Scientist: A histidine in our target, an archaeal nicotinamide-nucleotide adenylyltransferase, hydrogen-bonds to a loop aspartate of an 84-residue minibinder.

The target is: MRALLIGRFQPFHKGHLAVIKKILGEADELIIVVGSSQHRDAVENPFSAEERVEMIRRVLDTEGVTGVQIFKVPDIGDDNRYPGHVMEHVPSFDVVYSGNSLVQRLFSAAGKEVRAINLIKRKEYSGTEIRRRMTTGEKWGHLVPEAVVKYLNEIKGVERVKKLEKGTG

The starting binder is: VKLTKKRLKKLLRKFAKKLGMEVFEAELYGVPVLKAINEDYDFMLYYDSNNDKFFFDYIDDDDEVDSVELKTEQDMEDFVKEVI

Structure prediction before any mutation:
């Protein structure tokens, strides 16, 4: 059974890792779709798709997690059929896992099996909260895997998030 | 009172003004939405045409949201109170 998980991962955090491990406890393979792949350098999407893939890859390598393929999928072109757009960009899959009810409804309407999943400690492990802490100087490093902290330091990710919040970028 | 897209959008704009939120039309995953957002909160209103239902989401990011079906205008008020 091959599963699919869609997310923005801005940034990849411990809640995402927990979900990935849970899915791989019941699926043989996982496709991770990094959504909004054409968006970067914006307040709500500060990291490029390539940077987000690198975060995920480093964490999976550090955790010894295998059986995962990662794909970048841009947000919609001209369509009212986002699930079909995803299916054109990735290998076949049997089930969609999502904690996002809009995603769940879209794929269910397209005839895919959907399994809901809740992120662990969702108020703490959220991209919005992590980015907010980056701009305020509050501690955030414990909310992401260590490999993500190291990578964000390498690319000066906190400085980027702060500049975007000020309207310069 | 019967729920309409127009009434719910008006209600969301009233909440947004009271709470100091920016409101704008957007499209997520090909679905038209009305967003209300500030530094602390991100809400989204949309219509599910497949089931003829309105949904109101509290958004952390695209990866997980809290969602409620709106059967009355009071459902939106109750959900905002629970989140905030």
């Amino acid at each position: 059974m091959r599963a699919l998980l869609i997310g923005r991962f801005q940034p990849f955090h411990k809640g995402h890792l927990a979900v990935i491990k849970k899915i791989l406890g019941e699926a043989d393979e996982l496709i991770i779709v990094v959504g909004s792949s054409q968006h970067r350098d914006a307040v709500e999407n500060p990291f490029s798709a390539e940077e987000r893939v690198e975060m995920i890859r480093r964490v999976l390598d550090t955790e010894g997690v295998t059986g995962v393929q990662i794909f970048k999928v841009p947000d919609i072109g001209d369509d009212n059929r986002y699930p079909g757009h995803v299916m054109e960009h990735v290998p076949s899959f049997d089930v969609v896992y999502s904690g996002n009810s809009l995603v769940q409804r879209l794929f269910s309407a397209a005839g895919k099996e959907v399994r809901a999943i809740n992120l662990i400690k969702r108020k703490e492990y959220s991209g919005t909260e992590i980015r907010r802490r980056m701009t305020t100087g509050e501690k955030w490093g414990h909310l992401v895997p260590e490999a993500v902290v190291k990578y964000l330091n390498e690319i000066k990710g906190v400085e980027r998030v702060k500049k975007l919040e000020k309207g310069t970028g | 009172v019967k729920l309409t897209k127009k009434r719910l959008k008006k209600l969301l704009r009233k909440f947004a003004k009271k709470l100091g939120m920016e409101v704008f039309e957007a499209e997520l995953y090909g679905v038209p939405v009305l967003k209300a957002i500030n530094e602390d909160y991100d809400f989204m209103l949309y219509y599910d045409s497949n089931n003829d239902k309105f949904f109101f989401d509290y958004i952390d990011d695209d990866d997980e949201v809290d969602s409620v079906e709106l059967k009355t205008e009071q459902d939106m008020e109750d959900f905002v109170k629970e989140v905030i």

Colleague: That is target His16, meeting binder Asp63. Every structure and binding change here is a computed prediction, not an observation. Mutations are in the binder, and the residues they touch are the target's. Each mutant is compared with the parent, the best design so far.

Scientist: Do Gly30→Gln and Asp63→Met cost us binding? Gly30 grazes Ile76 and Asp79, while Asp63 hydrogen-bonds to His16 and the backbone of Arg8 and Phe9.

Colleague: Yes, predicted binding falls, so the parent stays. No reliable pose emerges, though methionine plausibly cannot replace aspartate's hydrogen bonds.

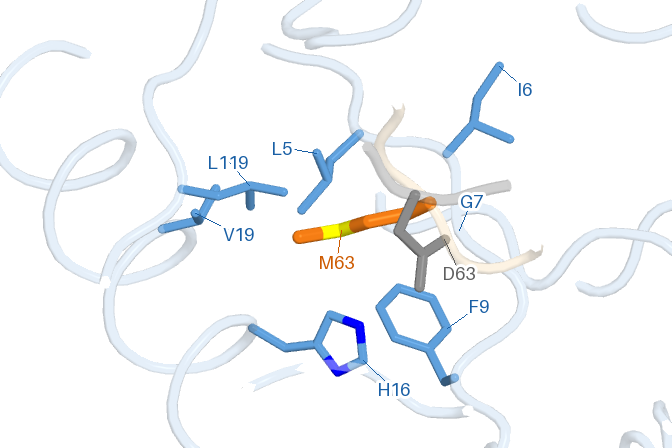
Asp63→Met, with the old side chain gray, the new one orange, and target residues including Gly7, Phe9 and His16 blue. Only one of the repeated predictions is pictured each time, with dashes for its possible hydrogen bonds; a bond that most other predictions lack is treated as absent in the text.

Scientist: Do Glu27→Met and Asp66→Glu make it stick better? Glu27 brushes Ile76, and Asp66 forms a salt bridge with Arg122.

Colleague: Yes, modelled binding improves, and both carry forward. Met27 rests against Gly77, which may help. However, Glu66 has no stable partner and binder Asp62 loses its bridge to Arg8, so the contacts explain little.

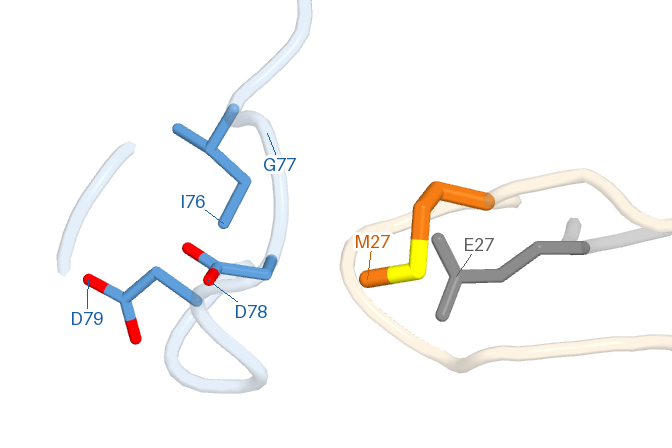
Glu27→Met beside target Ile76, Gly77 and Asp78.

Scientist: Should I expect a boost from Tyr29→Trp, Ile37→His, Phe55→Gln and Asp61→Ser? Tyr29 nestles among Tyr82, Leu102, Val103 and Leu106, and Phe55 lies against Arg105. Ile37 skims Glu44, and Asp61 skims Ser126 through Thr128.

Colleague: No, expect a large decline; we keep the parent. Disturbed aromatic packing is possible, but without a dependable pose no mutation can be singled out.

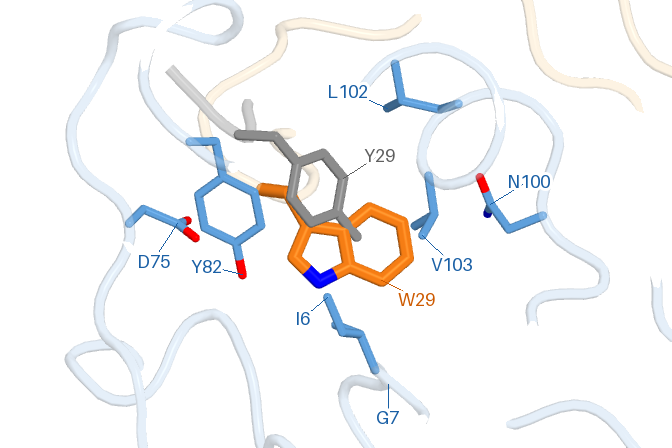
Tyr29→Trp among target Tyr82, Leu102 and Val103.

Scientist: Do Gly30→Asn, Asp42→Arg, Phe55→Glu and Glu64→Val reduce binding? Gly30 grazes Ile76, Asp79 and Asn80, Asp42 sits near like-charged Glu44, Phe55 meets Arg105, and Glu64 brushes Gly99.

Colleague: Yes, predicted binding drops sharply, and none is kept. The pose is uncertain. Phe55 is again replaced, hinting that its ring matters without proving it.

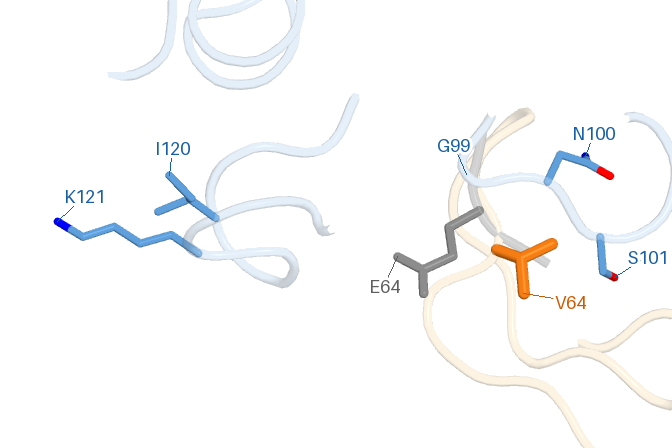
Glu64→Val near target Gly99, Asn100 and Ser101.

Scientist: Is Gly30→His with Ser67→Asn worth synthesizing for tighter binding? Gly30 has those same light contacts, and Ser67 hydrogen-bonds to Arg105.

Colleague: No, it is predicted to bind far worse, so the parent stands. There is no trustworthy pose. The binder loop may need glycine's small size or flexibility, though Gly30 has not changed alone.

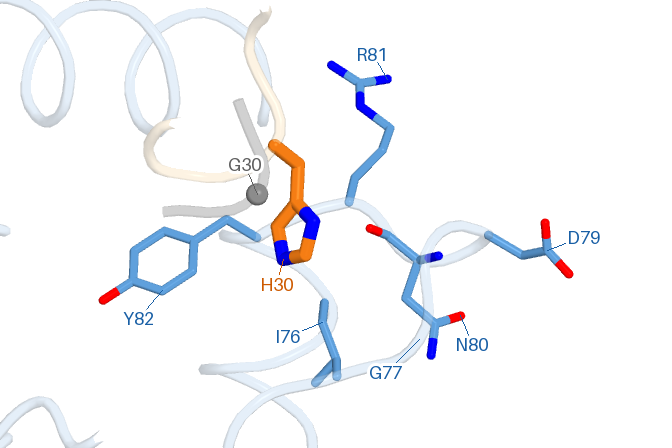
Gly30→His beside target Ile76, Asp79 and Asn80.

Scientist: Is there a cost to Glu22→Met and Asp60→Glu? Glu22 pairs with Arg40, and Asp60 just reaches Ser126.

Colleague: No cost; computed binding roughly holds, and the parent stays. The Arg40 salt bridge disappears, and Glu60 only grazes Lys123 and Ser126. New binder contacts with Asp75 and Asp79 may offset lost packing against Leu102.

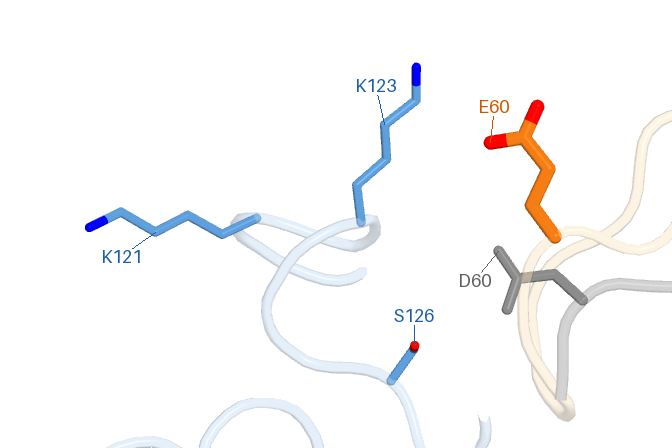
Asp60→Glu near target Lys121, Lys123 and Ser126.

Scientist: Would Asp40→Lys and Asp60→Tyr make it stick better? Loop residue Asp40 has no lasting contact, and Asp60 skims Ser126 from its strand.

Colleague: Yes, predicted binding improves, giving a new parent. Tyr60 lies against Arg122 and Lys123 and makes a backbone hydrogen bond to Ser126, while binder Asp62 regains its Arg8 bridge. The ring probably suits those long basic side chains, although Lys40, still unpartnered, could contribute through charge.

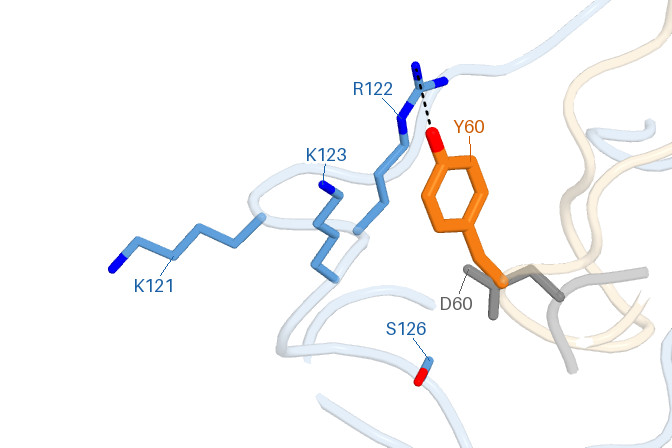
Asp60→Tyr near target Arg122, Lys123 and Ser126.

Scientist: Should Glu39→Leu and Glu64→Phe boost binding? Glu39 brushes Arg132. Glu64 now touches Asn118, bridges to Arg122 and hydrogen-bonds to Leu119's backbone.

Colleague: Yes, a boost is predicted, and both are kept. Leu39 settles against Arg132 and Thr135, and Phe64 among His16, Val19, Gly99, Ile117 and Leu119. Burying nonpolar surface probably outweighs the lost polar bonds.

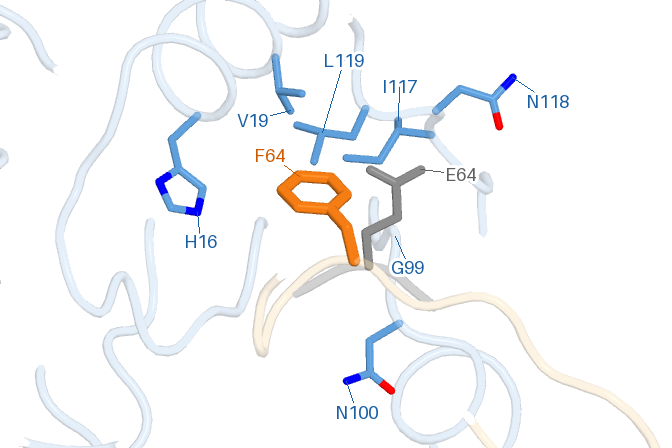
Glu64→Phe among target His16, Val19, Ile117 and Leu119.

Scientist: Do Ile59→Leu and Val65→Ser reduce binding? Ile59 grazes Thr128. Val65, on a strand, touches Asn100 and pairs backbone to backbone with Gly99.

Colleague: No, modelled binding increases, and this becomes the parent. Ser65 keeps the Gly99 pairing and hydrogen-bonds to Ser101's side chain and backbone. Leu59 makes only glancing contacts, so the hydroxyl is the likelier contributor, though it is not tested alone.

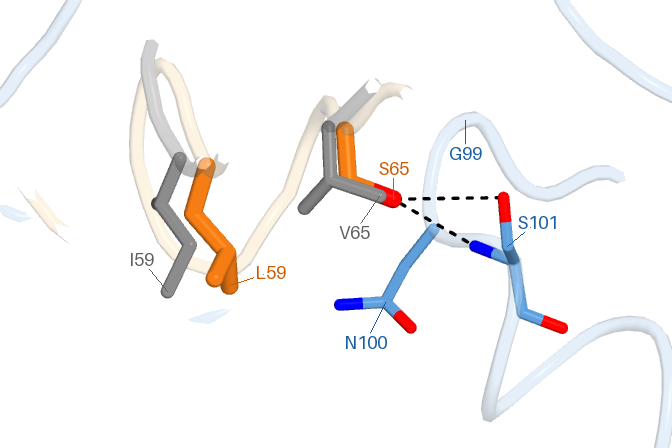
Val65→Ser and Ile59→Leu, with target Gly99, Asn100 and Ser101.

Scientist: Is Tyr29→Trp with Asp63→Tyr worth making? Tyr29 occupies the hydrophobic patch around Leu102. Asp63 hydrogen-bonds to Arg8, Phe9, His16 and now Asn100.

Colleague: No, expected binding is far worse, and neither is kept. Trp29 reaches Ile6, Gly7 and Arg8 but leaves Leu106. Tyr63 lies against His13 and His16, which binder Phe64 no longer touches, and the hydrogen bonds to Arg8, Phe9 and His16 vanish. That niche seems to favor a small carboxylate.

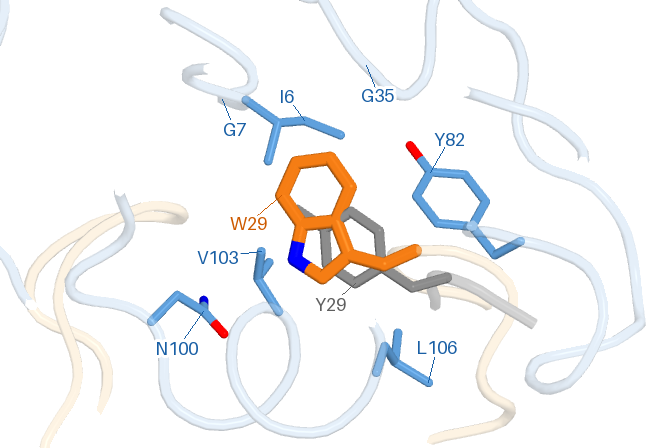
Tyr29→Trp among target Ile6, Gly7, Tyr82 and Val103.

Scientist: Do Ser65→Gly and Ser67→Asn cost anything? Those serines hydrogen-bond to Ser101 and Arg105, respectively.

Colleague: Yes, predicted binding weakens, so both serines stay. Gly65 retains only the Gly99 pairing, and Asn67 trades Arg105 for Ser101. That probably fails to replace the hydroxyl bonds, and glycine may loosen the strand.

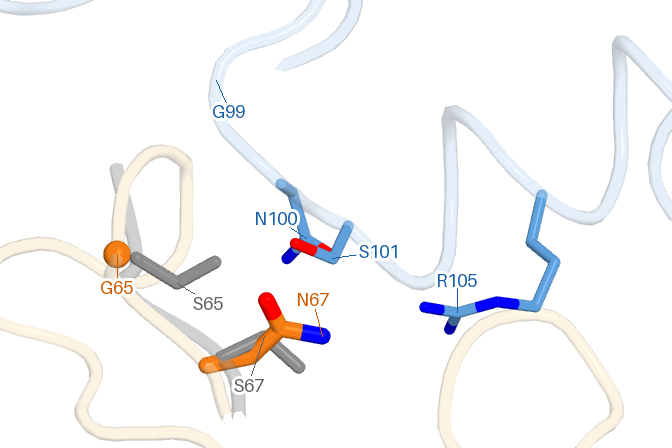
Ser65→Gly and Ser67→Asn beside target Gly99, Ser101 and Arg105.

Scientist: Does Tyr29→Trp with Leu39→Met stick better? Tyr29 sits in its usual patch, and Leu39 now touches Arg132 and Glu165.

Colleague: No, computed binding stays roughly level, and the parent remains. Trp29 again gains Ile6, Gly7 and Arg8 while losing Leu106; Met39 keeps only Arg132. Tryptophan looks tolerable, which points to Asp63→Tyr as the main problem when those were paired.

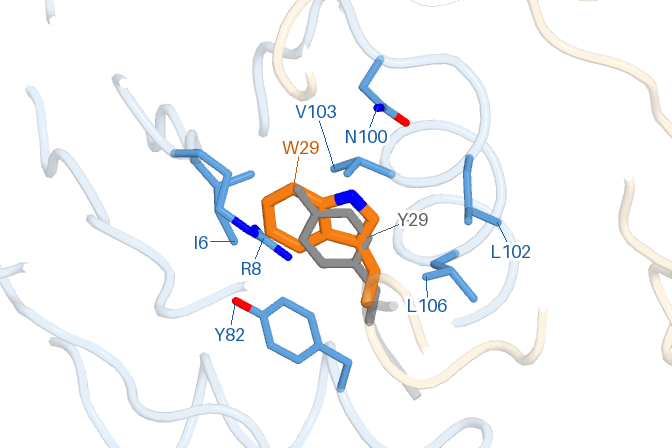
Tyr29→Trp among target Ile6, Arg8, Tyr82 and Leu102.

Scientist: Should I expect a boost from Leu28→Gln, Ile37→Met, Asp62→Glu and Glu82→Lys? Leu28 grazes Leu102, and Ile37 grazes Glu44. Asp62 bridges to Arg8 and bonds through its backbone to Asn100, while binder Glu82 has no regular partner.

Colleague: Yes, a gain is predicted, and all carry forward. Glu62 still touches Arg8 and Asn100 but now bridges to Arg131, and Met37 rests against Glu44. Gln28 makes faint contacts and Lys82 none that last. Longer reach at 37 and 62 may help, but neither is isolated.

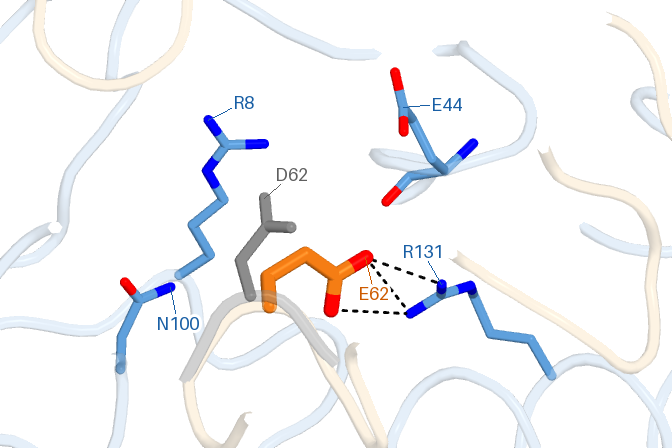
Asp62→Glu among target Arg8, Asn100 and Arg131.

Scientist: Do Tyr29→Arg and Phe64→Trp reduce binding? Tyr29 still covers its patch, and Phe64 touches His13, His16, Val19, Gly99 and Leu119.

Colleague: Yes, modelled binding declines, so the parent stays. Arg29 loses Leu102 and Leu106. Trp64 adds Ile117, Arg122 and Tyr125, while binder Tyr60 loses its Ser126 bond and binder Asp61 switches partners. Charge in a hydrophobic patch, or crowding from tryptophan, may outweigh the additions.

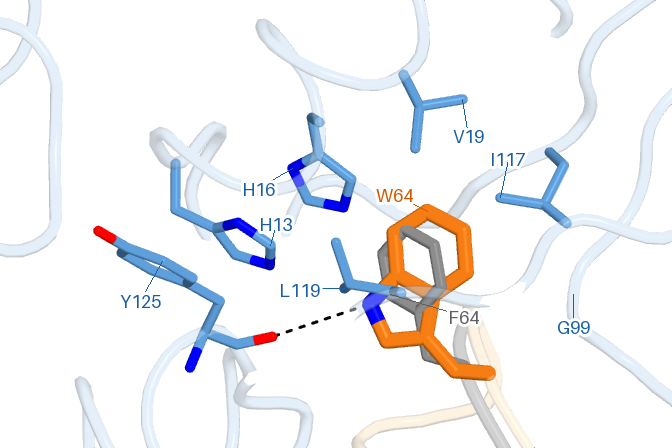
Phe64→Trp among target His16, Val19, Leu119 and Tyr125.

Scientist: Starting from those same contacts, is Tyr29→Leu with Phe64→Lys worth synthesizing?

Colleague: No, it is predicted to bind far worse and is dropped. Leu29 keeps tyrosine's partners, but Lys64 loses the ring's packing, and binder Tyr60 leaves Arg122 and Lys123. Lysine probably suits this partly nonpolar pocket near Arg122 poorly, though leucine's smaller size could also matter.

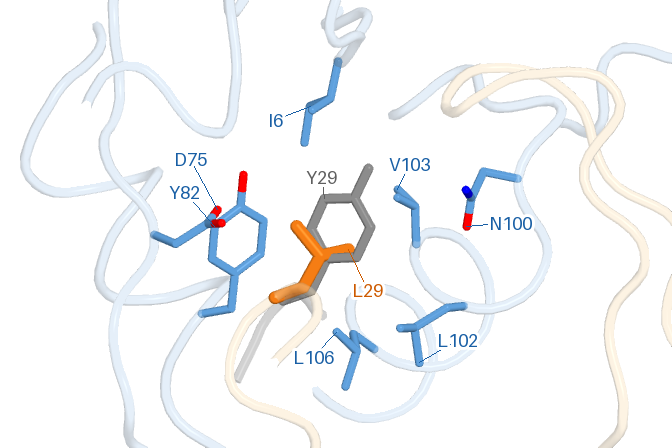
Tyr29→Leu among target Tyr82, Leu102, Val103 and Leu106.

Scientist: Which design comes out best?

Colleague: The current parent, with a confident modelled interface and far better predicted binding than the start. It carries Glu27→Met, Leu28→Gln, Ile37→Met, Glu39→Leu, Asp40→Lys, Ile59→Leu, Asp60→Tyr, Asp62→Glu, Glu64→Phe, Val65→Ser, Asp66→Glu and Glu82→Lys.

Its sequence is: VKLTKKRLKKLLRKFAKKLGMEVFEAMQYGVPVLKAMNLKYDFMLYYDSNNDKFFFDYLYDEDFSESVELKTEQDMEDFVKKVI

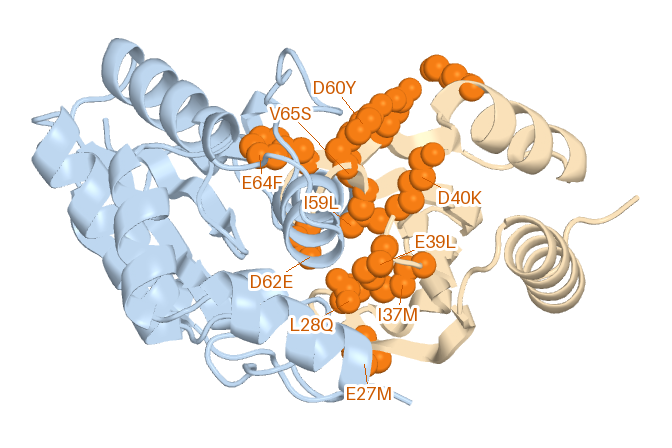
The final complex, with the target pale blue, the binder pale orange, and side chains that differ from the start as orange spheres.

Scientist: So what does this target want from a binder?

Colleague: The predictions favor an interface centered on binder positions 60 to 67. Tyr60 offers a ring to Arg122 and Lys123. Acidic residues follow, with Asp61 meeting His13, Glu62 reaching Arg131, and Asp63 bonding to His16 and the backbone of Arg8 and Phe9. Phe64 fills the pocket by Val19, Glu66 pairs with Arg122 in the final model, and Ser65 and Ser67 offer hydroxyls to Ser101 and Arg105.

Elsewhere, they favor an aromatic at binder position 29 for the Leu102 patch, and nonpolar side chains at 37 and 39. Because the mutations come in groups, the cautions are inferences: avoid positive charge at 29 or 64, bulky replacements for Asp63, and losing Gly30, Phe55 or either serine.